Minibinder variants against a GIY-YIG nuclease family protein

A surface crowded with arginines poses a mixed chemical problem: each side chain ends in a positive charge, but reaches it through a flexible stretch of hydrocarbon. The target, a GIY-YIG nuclease family protein from Chloroflexota, presents such a site across a helix and nearby loops and strand. The binder is a 92-residue helical minibinder. All structures and binding effects here come from computation, not measurement.

Target sequence: MTAKGSYALVVRPERALEVQVGKLGLVQFPRGCYVYFGSALNGLDRRIQRHLQREKILRWHIDYLTSSAPVVEVWRIADGARWECVWARKAVEQAGVFVPARGFGSSDCRCHTHLVGLASRTRVNEFRRSLRKYGGAGGRGLDIRRTVL

Starting binder: NPLRDEIERLAAAFEARFREADAARRAGERSPADIEDDEEELFERMKQILRRVEPLDRRLRRAGAGSELRELRKLQDAAIELEDRALDRLRQ

Each design makes one swap in the incumbent, the best binder so far, which is initially the starting sequence.

The first design is F43→N, in binder helix 2, where the phenylalanine rests against target R121, T122 and N125. The predicted effect on binding is strongly detrimental. The variant cannot be placed reliably on the target, perhaps because a small amide cannot replace the ring's broad nonpolar surface.

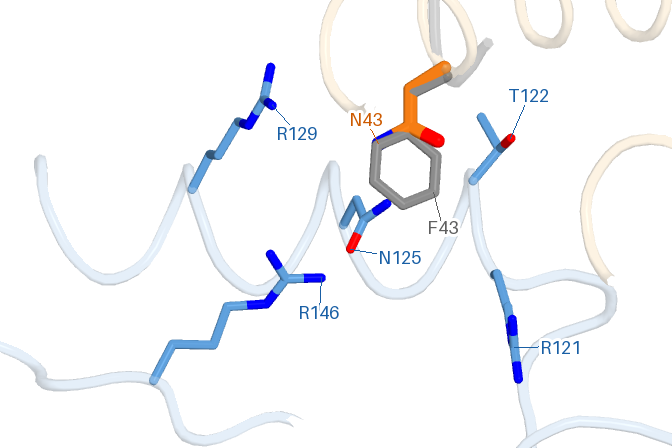
F43→N, with the old side chain in gray, the new one in orange, and target R121, T122, N125, R129 and R146 in blue. Throughout, dashed lines are the polar contacts of just the one model drawn; the text goes by what most predictions agree on, which may be fewer bonds.

E39→D shortens a helix 2 glutamate that forms a salt bridge with target R146. This swap is expected to lower affinity sharply. No dependable binding arrangement emerges, and since the charge is unchanged, the longer side chain's reach probably matters.

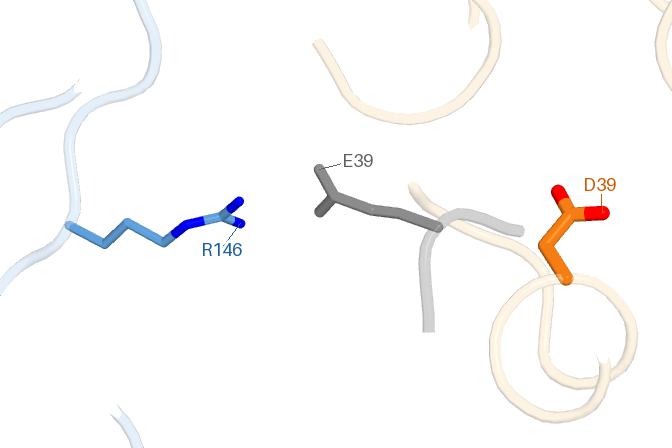
E39→D laid onto the earlier design's pose, with target R146.

D84→V replaces a helix 3 aspartate paired with target R31. With this swap, the target is predicted to find the binder a much looser partner. The modelled placement becomes uncertain; a branched, nonpolar side chain may suit neither the charged surroundings nor the helix.

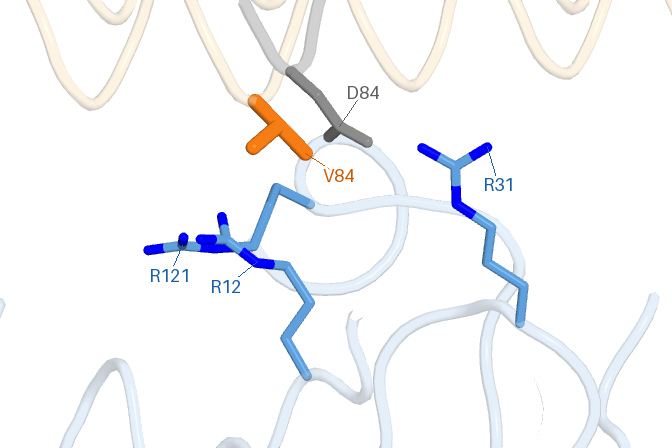
D84→V with target R12, R31 and R121.

R70→A removes a helix 3 arginine that has no lasting contact with the target. Predicted binding is about unchanged, and the starting sequence remains the incumbent. The alanine also stays clear of the target, which likely explains the indifference.

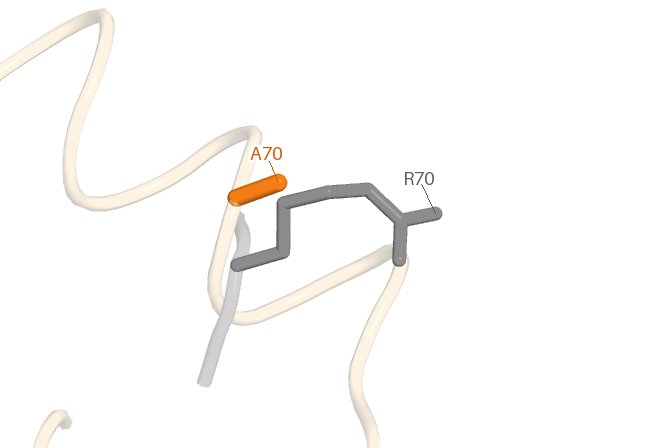
R70→A, with no target residue close enough to draw.

R51→D reverses the charge of a helix 2 residue with no regular partner on the target. The computed effect is strongly favorable, and this design becomes the incumbent. D51 forms a salt bridge with target R123, so the swap plausibly turns repulsion into attraction.

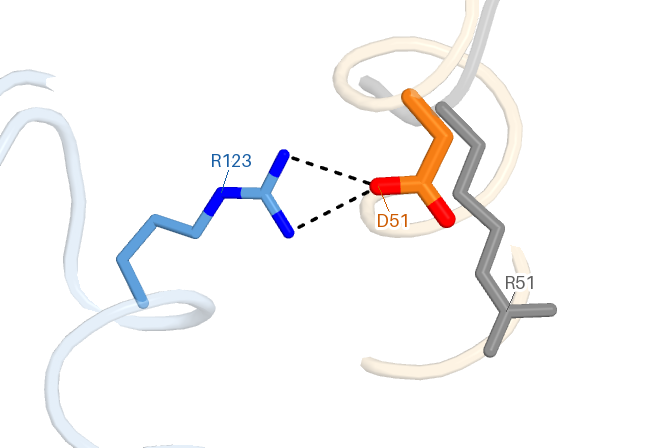
R51→D with target R123.

R91→I replaces a helix 3 arginine that touches target V148 and lies near the like charge of target R146. The swap is expected to lower affinity and is dropped. Isoleucine keeps the V148 contact and removes the apparent repulsion, so the contacts do not explain the loss.

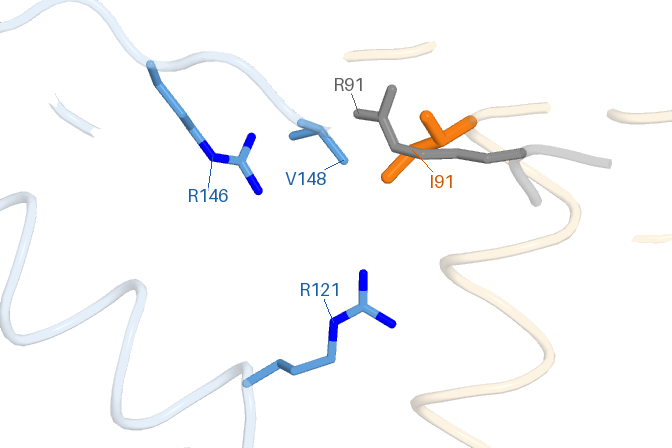
R91→I with target R121, R146 and V148.

F43→W enlarges the ring that, in this incumbent, lies against target T122 and N125. The target is predicted to find this variant a looser partner. Tryptophan keeps those contacts and reaches target R129 and R146, but binder D84 loses a salt bridge with target R121. The extra bulk may shift how the binder sits.

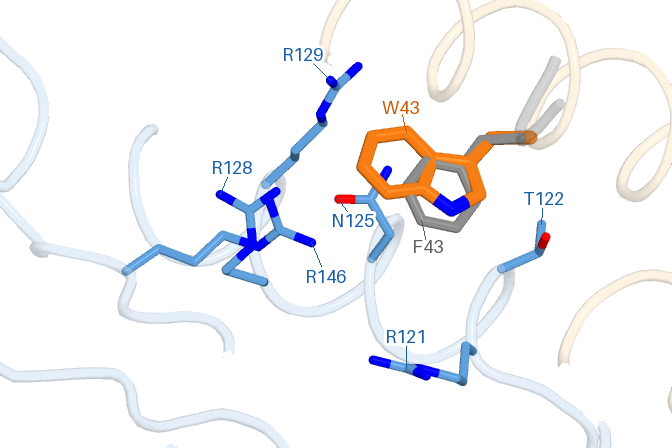
F43→W with target R121, T122, N125, R128, R129 and R146.

D84→N neutralizes the helix 3 aspartate, which by now pairs with target R12 and R121. Predicted binding improves, and the new incumbent carries R51→D + D84→N. The asparagine lies against R12, and giving up salt bridges does not obviously explain a gain. Taken with the valine result on the starting sequence, this suggests the position needs a small polar group more than a charge.

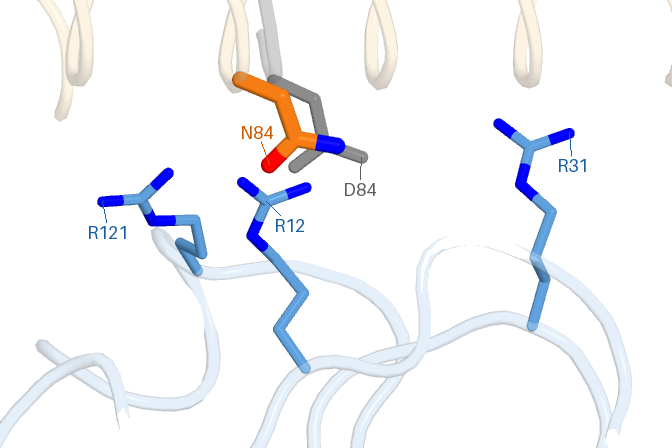
D84→N with target R12, R31 and R121.

S67→E adds an acid in helix 3, where the serine makes no consistent target contact. The modelled effect is roughly neutral, and the swap is not kept. The glutamate finds no partner either, suggesting that negative charge away from the interface adds little.

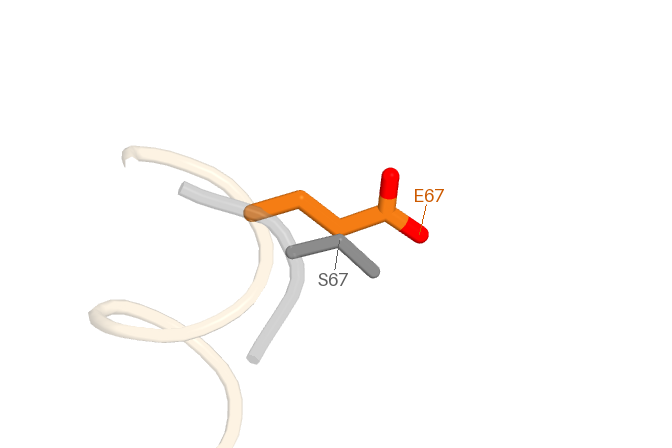
S67→E, with no target residue in drawing range.

A11→M lengthens a helix 1 residue that sits away from the target. The swap is expected to raise affinity, and it joins the incumbent. M11 does not engage the target, although binder E40 gains a hydrogen bond to target N125. An indirect effect on the packing of the binder's helices is possible, but the contacts do not establish one.

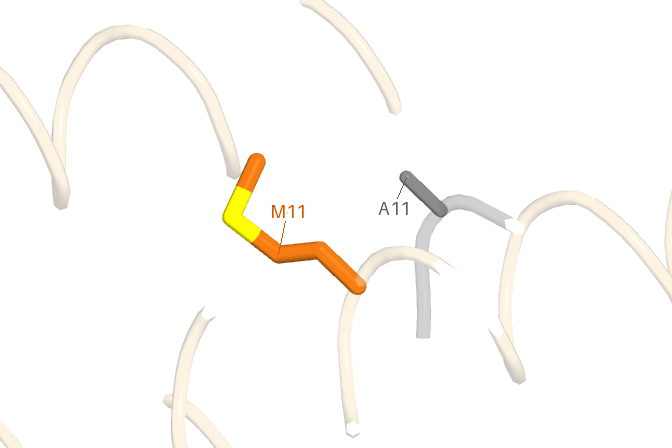
A11→M, with the old binder laid onto the new pose and no target residue near enough to draw.

K47→E reverses the charge of a helix 2 lysine that leans on target E126. With it, the binder is predicted to be a far looser partner. No reliable complex is obtained, probably because the swap sets one carboxylate beside another.

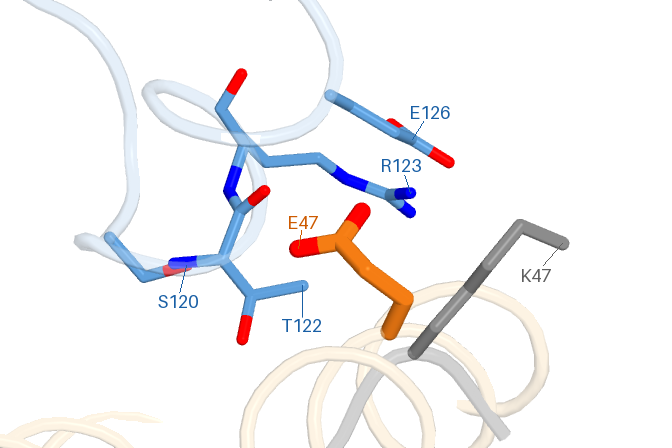
K47→E laid onto the earlier design's pose, with target S120, T122, R123 and E126.

F43→D puts an acid in place of the ring, which now meets target R121, T122 and N125. Computed binding is weakened relative to the incumbent. D43 touches and hydrogen-bonds to T122 and N125 and forms a salt bridge with target R129. Binder E40 still touches R129 but loses its salt bridge there and its hydrogen bond to N125. The aspartate seems to take over its neighbor's partners while giving up the ring's surface.

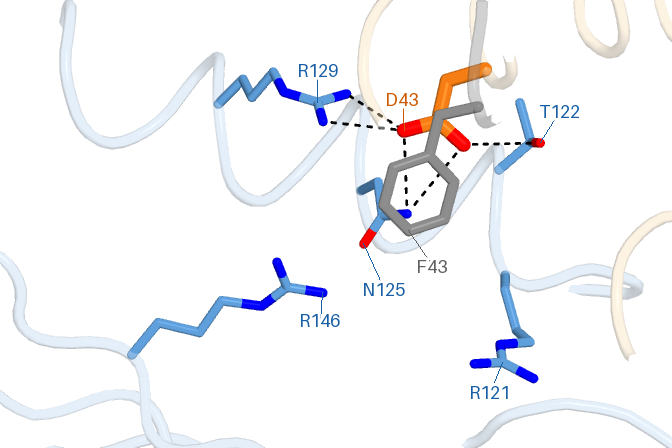
F43→D with target R121, T122, N125, R129 and R146.

F43→N returns on the current incumbent, again replacing the ring against target R121, T122 and N125. The predicted effect is severely detrimental. Asparagine only grazes target T122, N125 and R129, and binder E39, E40 and I80 lose their respective links to target R146, N125 and S120. It may fare worse than aspartate because it has no charge to offset the missing ring.

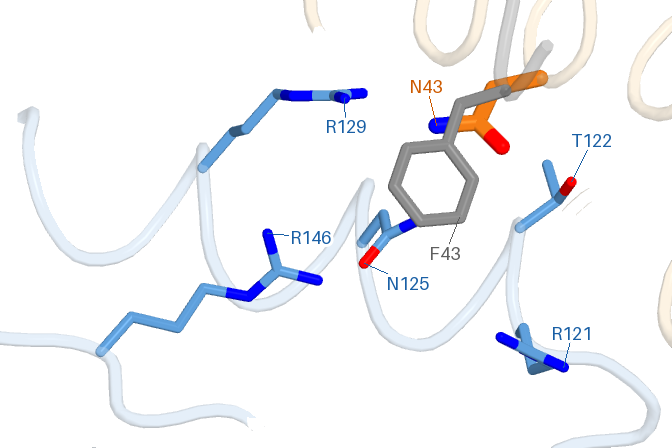
F43→N with target R121, T122, N125, R129 and R146.

E40→P replaces a helix 2 glutamate that hydrogen-bonds to target N125 and pairs with target R128 and R129. The swap is expected to reduce affinity. Proline makes no sustained target contact, and binder E39, F43 and I80 lose their respective links to target R146, R121 and S120. Binder D37 now pairs with R128, while binder E36 pairs with R146 but nears the like charge of target E73. The rearrangement suggests that proline distorts the helix.

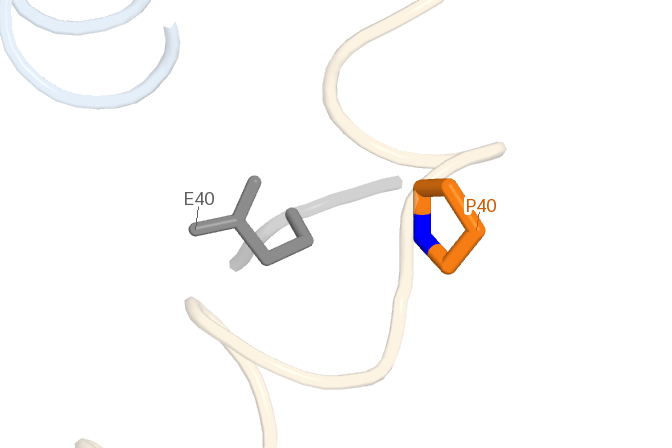
E40→P, with the old binder laid onto the new pose and no target residue close enough to draw.

L87→W enlarges a helix 3 leucine nestled against target R121. The target is predicted to find this design a much looser partner. Tryptophan still meets R121, but binder F43 leaves that residue and picks up target E126 and R129. Binder E39 loses its salt bridge with target R146, and binder E40 its hydrogen bond to target N125. The large ring probably pushes the interface out of register.

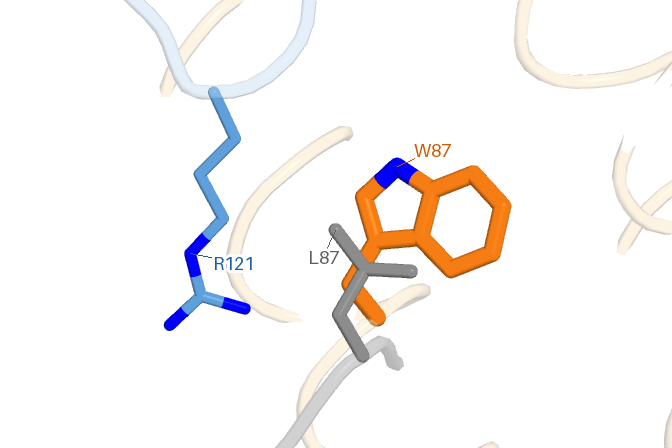
L87→W with target R121.

E40→T puts a short polar residue in place of the glutamate that engages target N125, R128 and R129. Predicted binding is about level with the incumbent, which stays. Threonine holds none of those contacts, so they appear dispensable, and proline's cost more likely came from its effect on the backbone.

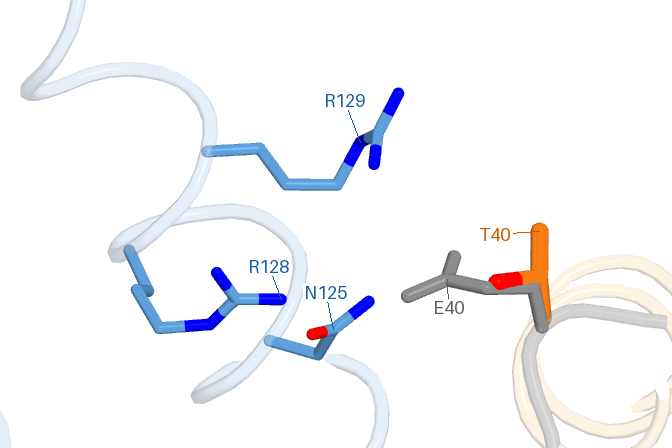
E40→T with target N125, R128 and R129.

E81→L replaces a helix 3 glutamate salt-bridged to target R31. The computed effect is about neutral, and the swap is not carried forward. Leucine has no persistent target contact, while binder N84 gains a hydrogen bond to target R121. Either the salt bridge contributes little or the new bond offsets its loss.

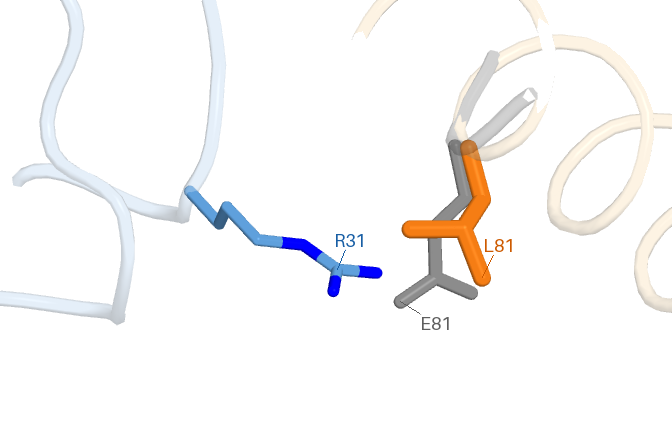
E81→L with target R31.

L50→E introduces an acid where a helix 2 leucine lies against target T122 and R123. The swap is expected to leave affinity roughly intact, so the incumbent stands. E50 stays against R123, forms a salt bridge with it and hydrogen-bonds to target S120. However, binder I80 loses contact with S120 and binder K47 comes near the like charge of R123, so gains and losses may cancel.

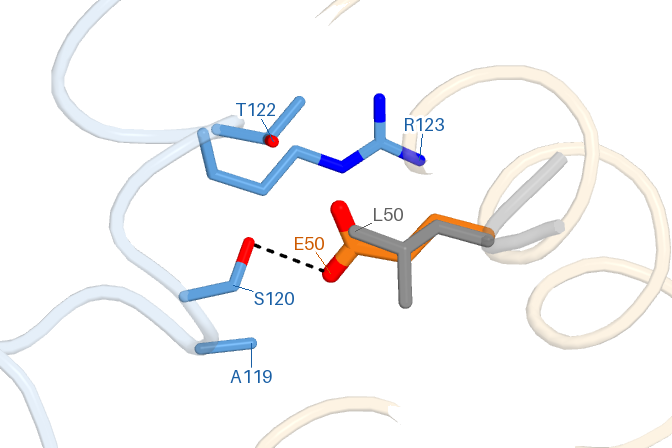
L50→E with target A119, S120, T122 and R123.

The best design overall is A11→M + R51→D + D84→N. It is predicted to bind far better than the start, and its interface is modelled with confidence.

Final binder: NPLRDEIERLMAAFEARFREADAARRAGERSPADIEDDEEELFERMKQILDRVEPLDRRLRRAGAGSELRELRKLQDAAIELENRALDRLRQ

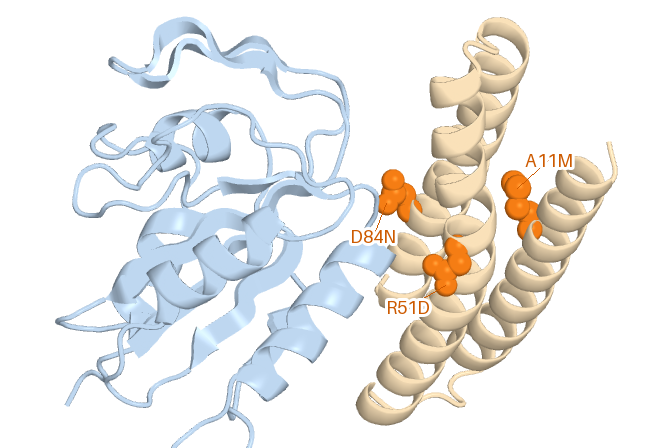
The final complex, with the target in pale blue, the binder in pale orange and the side chains that differ from the start as orange spheres.

The predictions favor a binder whose helices 2 and 3 present well-fitted nonpolar side chains among carefully placed charges. At the center, they prefer phenylalanine at binder position 43, against target R121, T122 and N125, and leucine at 87, against R121. Around these, they favor a full-length glutamate at 39 for target R146, aspartate at 51 for target R123, lysine at 47 beside target E126, and asparagine at 84 near target R12 and R121. Methionine at 11 and arginine at 91 are also preferred, for unclear reasons. Binder M46, E54, I80, E83 and D88 contact the target too, but their importance is untested.

Binder positions 40, 50 and 81 are more forgiving, accepting threonine, glutamate and leucine respectively with little predicted change. The predictions disfavor tryptophan at 43 or 87, small polar residues at 43, a shorter acid at 39, proline at 40, valine at 84 and isoleucine at 91. Despite the target's many arginines, they do not reward negative charge everywhere: an added acid helps where it reaches an arginine without displacing a useful contact, and is strongly disfavored facing target E126.